Tuning a nanobody against a single-stranded DNA-binding protein

The starting design is a nanobody (VHH) that sits against a short helix and the neighbouring loops of a single-stranded DNA-binding protein from an Actinomycetota bacterium. All structures and binding effects described here are computed, and none has been measured. Residues are numbered sequentially along each chain, not by an antibody scheme.

The target sequence is: MANKGNQYKNRVELAGRVSGEPSEKTLPSGDVVAEFRLVIDRDDREGVDTLDVAVWKAQLRKRALSLEAEEWIGIKGVLRRRFWKGSTGIASRWQVEAREIERI

The starting nanobody is: QVQLQESGGGLVQAGGSLRLSCAVSGIKVSSNPMYWYRQAPGKQRELVAIIRPSGSTLYADSAKGRFTISRDNTKNTVYLQMDNLKPEDTAVYYCNAEVNLRDYWGQGTQVTVSS

Computed backbone of the complex, before any changes:
Amino acid sequence: MANKGNQYKNRVELAGRVSGEPSEKTLPSGDVVAEFRLVIDRDDREGVDTLDVAVWKAQLRKRALSLEAEEWIGIKGVLRRRFWKGSTGIASRWQVEAREIERI
Amino acid sequence: QVQLQESGGGLVQAGGSLRLSCAVSGIKVSSNPMYWYRQAPGKQRELVAIIRPSGSTLYADSAKGRFTISRDNTKNTVYLQMDNLKPEDTAVYYCNAEVNLRDYWGQGTQVTVSS
């Protein structure tokens, strides 16, 4: 342990509206993920942030799939960058990996 | 107290149809997402369909085009219409609701599809 005074931290807390309908897919690995988008108005300028949310835990996926467009929710989770091989090279996308989903 | 009771299961020949019912008390089916799950012997319990408060629905790939989830808000009852049944649809079917972070399950109703 080279540095005892520091700890990693990756925490995200969000509140916003569901965009579209959640979906679920099974990956080639056999893993199951539910996905949706969260819309957050910007308070410092015009426009919105649209954030991709991924849900892996089975019980939380069940809740995610029940969400409706425009529903207000709170999310606690972590920020993850997912990489894959795209048509023009390595592609990536940031997703919020949800650990908690609460209806507001 | 929330209670869910499934009915309408039974033995049916392949290609046949069944309509399952879930009588609900303690919550309103119009205000809560309602689910159907099934569990075949030796398999994990799997999602079949969801009906959301808005009335929008979601189906598992295995159910699309053959099964229809619906509800009667006056009778506070959720339905699963199952058409063109196949032997692989043989399972115990469960009605489910999540309310305030709690899951409520019915006792299940057996559906057996013979070839």

The target's K62, on the helix, is surrounded by the binder's Y35, Y37, N96 and D103, while the adjacent R63 forms a salt bridge with the binder's E98. Further along the helix, the target's L65 and S66 meet the binder's I50 and P33. In CDR2, the binder's R52 pairs with the target's E21, and its S54 hydrogen-bonds to the target's E68. Each variant is made from, and compared with, the best design so far, called the reference. All mutations are in the binder.

P53, in CDR2, only grazes the target's E68. Does P53D leave binding unchanged? No, predicted binding goes down. The aspartate puts a negative charge close to E68, and the two probably repel each other.

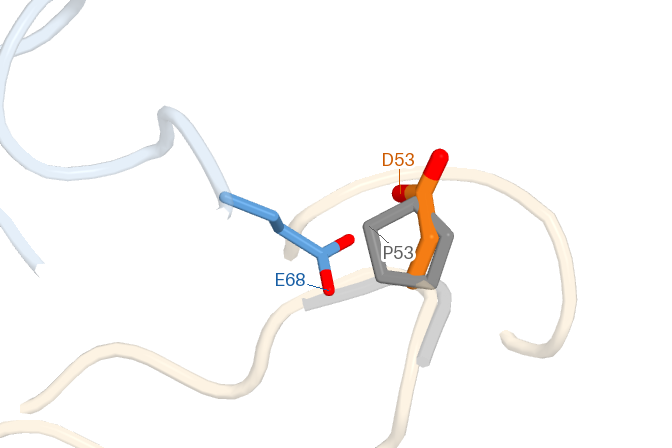
P53D beside the target's E68, with the old side chain in gray, the new one in orange and target residues in blue. In every panel, a dashed line is a polar contact in that particular model; the text counts only contacts that most of the models share.

S54, next along the loop, hydrogen-bonds to the target's E68 through both its backbone and its side chain. Would you expect the S54P variant to bind more tightly or more loosely than the reference? Far more loosely, by prediction, and the variant cannot be placed reliably on the target. Proline has neither a backbone NH nor a hydroxyl, so it likely forfeits the hold on E68.

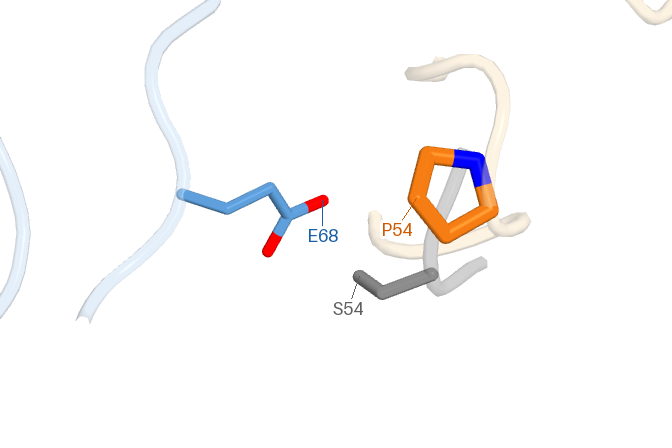
S54P shown with the target's E68.

I50, also in CDR2, rests against the target's L65. Is binding diminished in the I50A variant? Yes, it is predicted to be greatly diminished, and no dependable binding geometry emerges. Alanine is probably too short to reach the leucine, leaving a gap where two hydrophobic side chains fitted together.

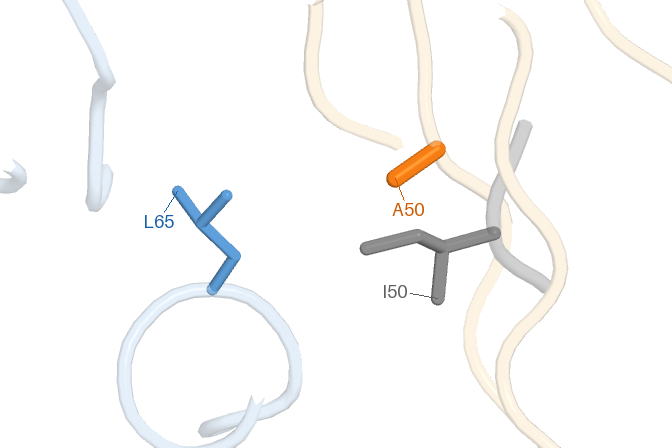
I50A shown with the target's L65.

Y35, in CDR1, lies against the target's K62 and hydrogen-bonds to its backbone, while S56 in CDR2 just brushes the target's E21 and E68. Does Y35K/S56G improve complementarity at the interface? No, modelled binding worsens sharply, and the variant's position becomes uncertain. Replacing a ring with a positive charge beside K62 is the likelier cause, though glycine could also loosen CDR2, and the two effects cannot be separated.

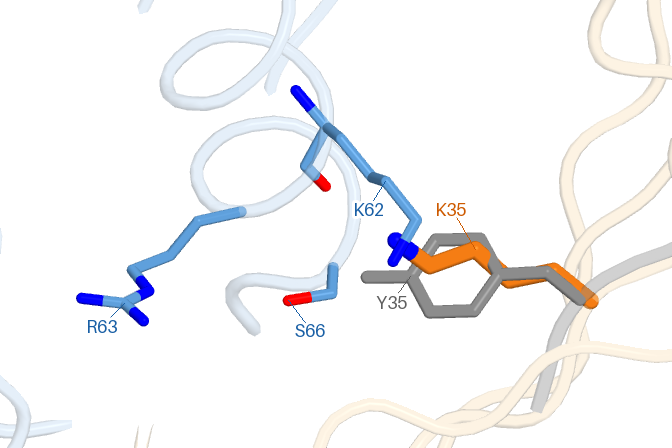
Y35K, with the variant laid onto the earlier design's pose, near the target's K62, R63 and S66.

D103, in CDR3, forms a salt bridge with the target's K62 and a hydrogen bond with its Q59. Does D103N leave binding unchanged? No, predicted binding goes up, and this variant becomes the reference. The asparagine hydrogen-bonds to K62, while the salt bridge and the link to Q59 are gone. These contacts do not explain the gain. One possibility is that a neutral group of the same size costs less to draw out of water.

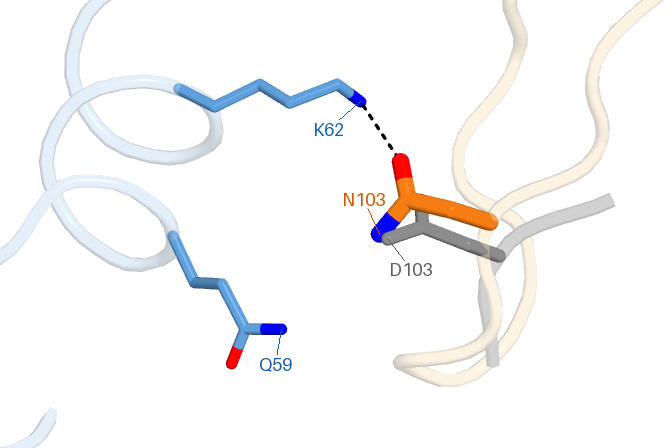
D103N shown with the target's Q59 and K62.

R52, in CDR2, makes a salt bridge with the target's E21, hydrogen-bonds to the backbone of L65 and L67, and leans on S66 and E68. Does the R52Q variant bind more tightly or more loosely than the reference? Much more loosely, the prediction says, with no trustworthy arrangement of the complex. Glutamine is shorter and uncharged, so it presumably cannot both pair with E21 and reach the backbone at the end of the helix.

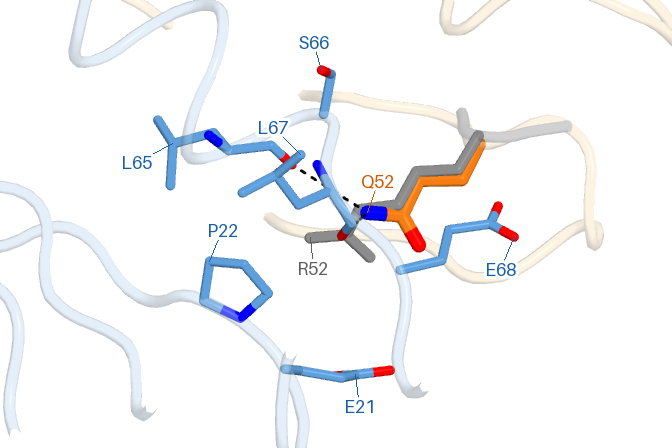
R52Q among the target's E21, L65, S66, L67 and E68.

The binder's Y35 and N103 both hydrogen-bond to the target's K62, and Y35 also lies against it. Is binding diminished in the Y35Q/N103Q variant? Yes, computed binding falls steeply, and the nanobody finds no clear seat. Glutamine lacks the flat face of tyrosine and is longer than asparagine, so either mutation could disturb the fit around K62. Both variants that replace Y35 fare badly, but each carries a second mutation.

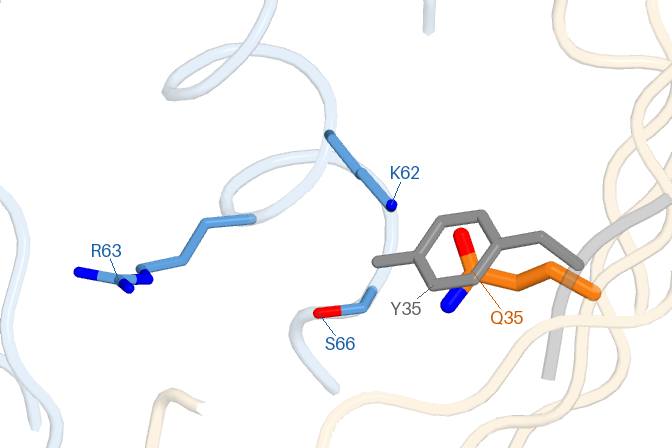
Y35Q shown with the target's K62, R63 and S66.

K28, in CDR1, has no lasting contact with the target, and L101, in CDR3, only skims the target's R63. Does K28I/L101Y improve complementarity? Yes, predicted binding improves, and both mutations pass into the reference. The tyrosine lies against the target's R63 and E102 and hydrogen-bonds to the backbone of the target's R103, extending the interface onto a strand. I28 still makes no steady contact, so the tyrosine is the likelier source of the gain, although it is not tested alone.

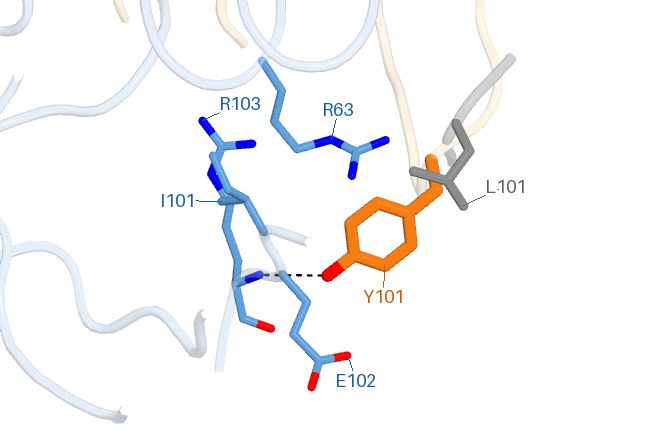
L101Y shown with the target's R63, I101, E102 and R103.

Back in CDR2, S54 still holds the target's E68 by backbone and side chain. Does S54Y leave binding unchanged? No, predicted binding goes far down. The backbone hydrogen bond survives and the ring settles against E68, but the side-chain hydrogen bond is lost. Together with the proline result, this suggests that the position needs a small hydroxyl placed close to the glutamate.

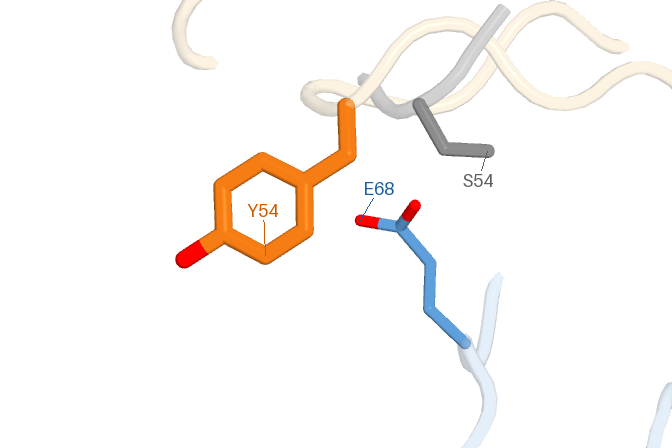
S54Y shown with the target's E68.

R52 links the target's E21 to the end of the helix, and the binder's Y101 touches the target's R63, E102 and R103. Would the R52K/Y101R variant bind more tightly or more loosely than the reference? Neither; it is predicted to bind about as well, and the reference stays. K52 keeps the salt bridge to E21 and bonds to the backbone of L65 and L67, which suggests that it supplies the charge and reach that glutamine lacks. R101 forms a salt bridge with E102 but sits near the like charge of R63, and these effects may offset each other.

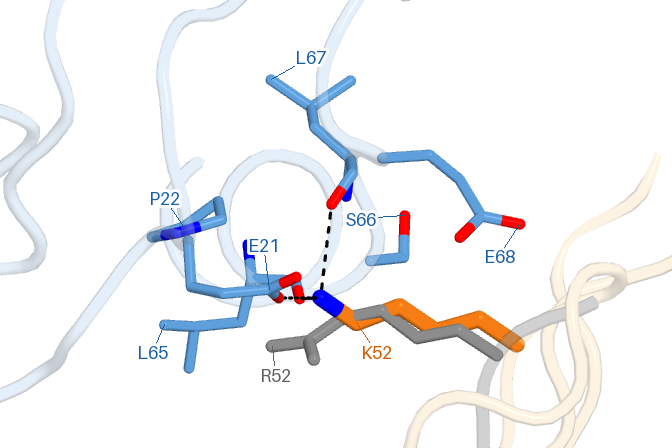
R52K among the target's E21, L65, S66, L67 and E68.

P33, in CDR1, rests on the target's S66, while the binder's Y101 spans the target's R63 and E102 and bonds to the backbone of R103. Is binding diminished in the P33S/Y101W variant? Yes, the predicted loss is large. S33 still touches S66, but the tryptophan keeps only the contact with R63. Elsewhere, the binder's R52 leaves S66 and bonds to the backbone of the target's P22, and the binder's E98 gains a salt bridge with the target's K62. The interface seems to shift, perhaps because of the bulkier ring or a more flexible CDR1, and neither mutation can be singled out.

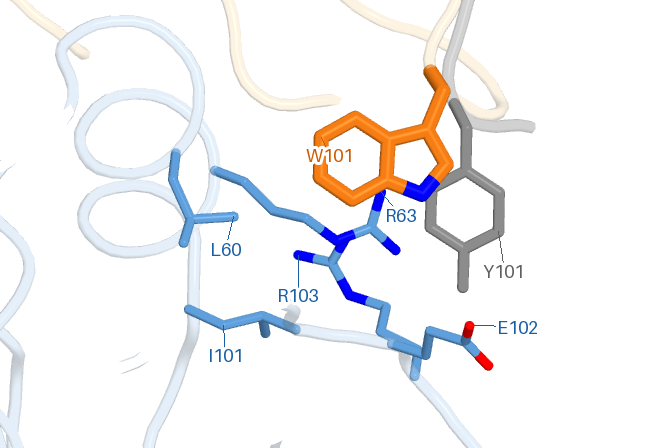
Y101W shown with the target's L60, R63, I101, E102 and R103.

The binder's Y101 retains its contacts with the target's R63, E102 and R103 in the reference. Does Y101R on its own improve complementarity? No, modelled binding is essentially unchanged, so the tyrosine stays. The arginine trades those contacts for a salt bridge with E102, apparently of similar worth. Since adding R52K to this mutation also makes little difference, lysine looks like a fair substitute at position 52.

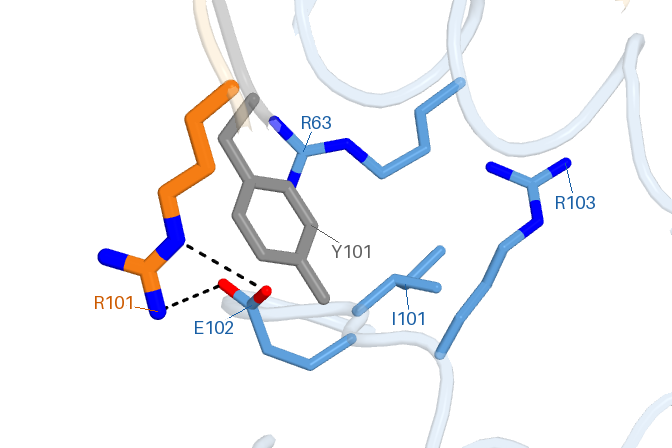
Y101R shown with the target's R63, I101, E102 and R103.

E98, in CDR3, forms a salt bridge with the target's R63. Does E98L leave binding unchanged? No, it is predicted to drop a long way. The leucine nestles against the target's K62 and R63, and the binder's N103 gains a hydrogen bond to the target's Q59, but the binder's L58 loses touch with the target's L65. Nonpolar contact is probably a poor exchange for a negative charge beside these positive side chains.

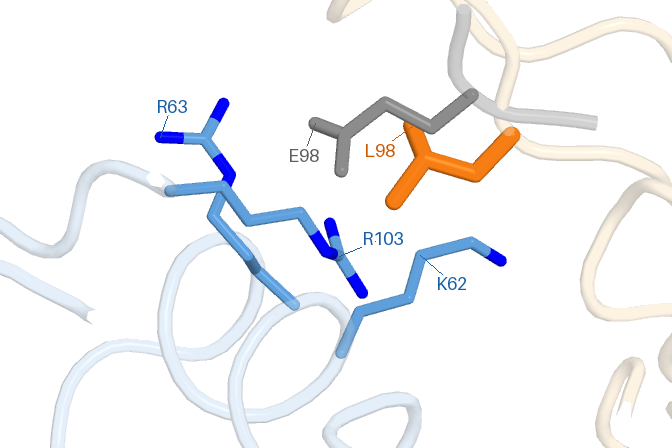
E98L shown with the target's K62, R63 and R103.

The binder's N103 hydrogen-bonds to the target's K62. Does the N103R variant bind more tightly or more loosely than the reference? Far more loosely in the prediction, which no longer settles on a convincing complex. Arginine brings both bulk and a positive charge toward the lysine, so it probably crowds and repels it.

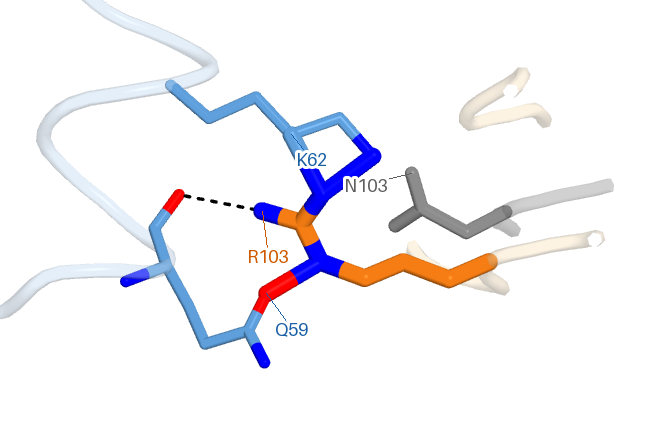
N103R shown with the target's Q59 and K62.

L58, at the end of CDR2, lies against the target's L65. Is binding diminished in the L58W variant? No, it is predicted to be enhanced, and this variant becomes the reference. The tryptophan keeps the contact with L65 and reaches the target's E24, while the binder's Y35 and I50 now also touch the target's S66. The broad ring likely covers more surface at the edge of the site and seats the helix more snugly.

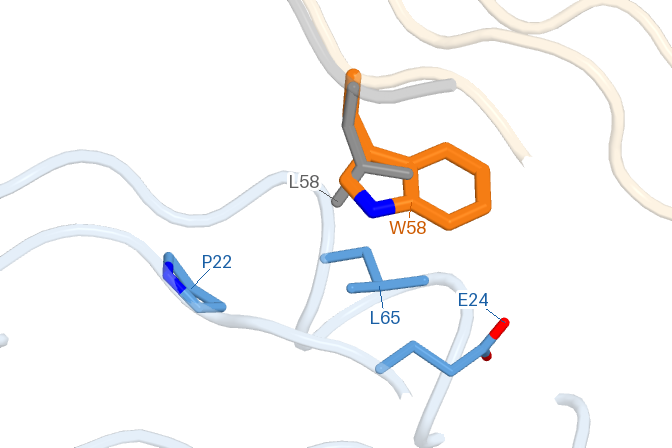
L58W shown with the target's P22, E24 and L65.

The binder's I50 now touches both L65 and S66 of the target. Does I50Y improve complementarity? No, predicted binding worsens greatly, and the placement of the nanobody becomes unreliable. Tyrosine is probably too large for this space. Because alanine also fares badly, the position appears to call for a hydrophobic side chain of intermediate size.

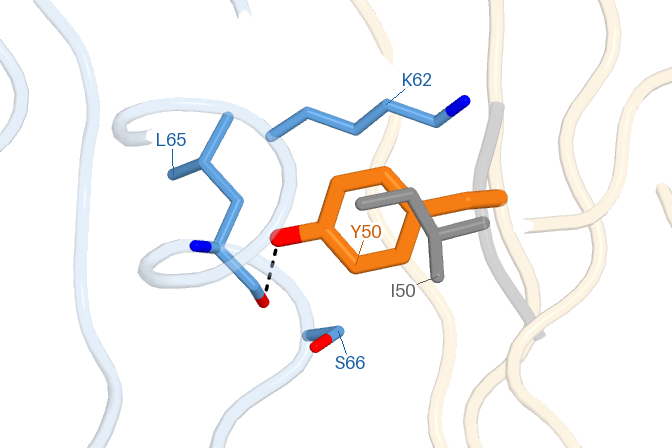
I50Y shown with the target's K62, L65 and S66.

The best design overall carries K28I/L58W/L101Y/D103N. It is predicted to bind far better than the start, and its interface is modelled with confidence. The binder's Y35 now hydrogen-bonds to the target's S66, and its Y101 still lies against the target's R63 and E102, though without the backbone bond to R103.

The final sequence is: QVQLQESGGGLVQAGGSLRLSCAVSGIIVSSNPMYWYRQAPGKQRELVAIIRPSGSTWYADSAKGRFTISRDNTKNTVYLQMDNLKPEDTAVYYCNAEVNYRNYWGQGTQVTVSS

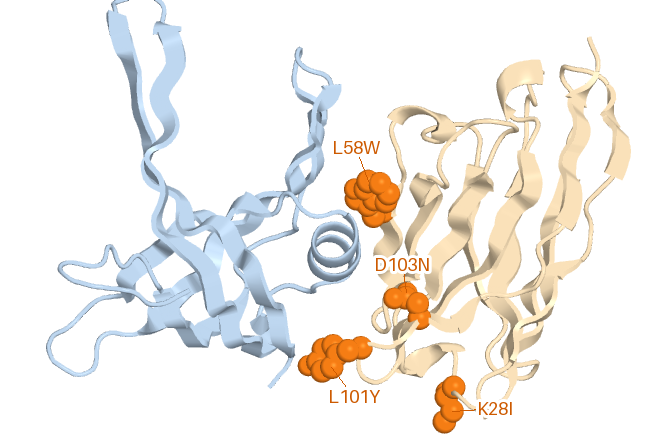
The whole final complex, with the target in pale blue, the binder in pale orange and the side chains that differ from the start as orange spheres.

The predictions favor a binder that grips the target's helix from K62 to S66 and answers the charges around it. For the target's K62, they favor a compact, neutral asparagine at binder position 103, alongside Y35, Y37 and N96, although the case for Y35 rests on double mutants. The target's R63 wants an acidic partner at position 98. Its L65 is best served by a medium hydrophobic side chain at 50 and a broad ring at 58. Its acidic E21 and E68 call for a long, positive arginine or lysine at 52 and a small serine at 54. Near the target's E102, tyrosine and arginine do about equally well at binder position 101.

The predictions argue against an acid at binder position 53, an arginine at 103, a much smaller or larger side chain at 50, and proline or a bulky ring at 54. They also argue against giving up the charge at 52 or 98. The room for larger side chains appears to lie at the edges of the interface.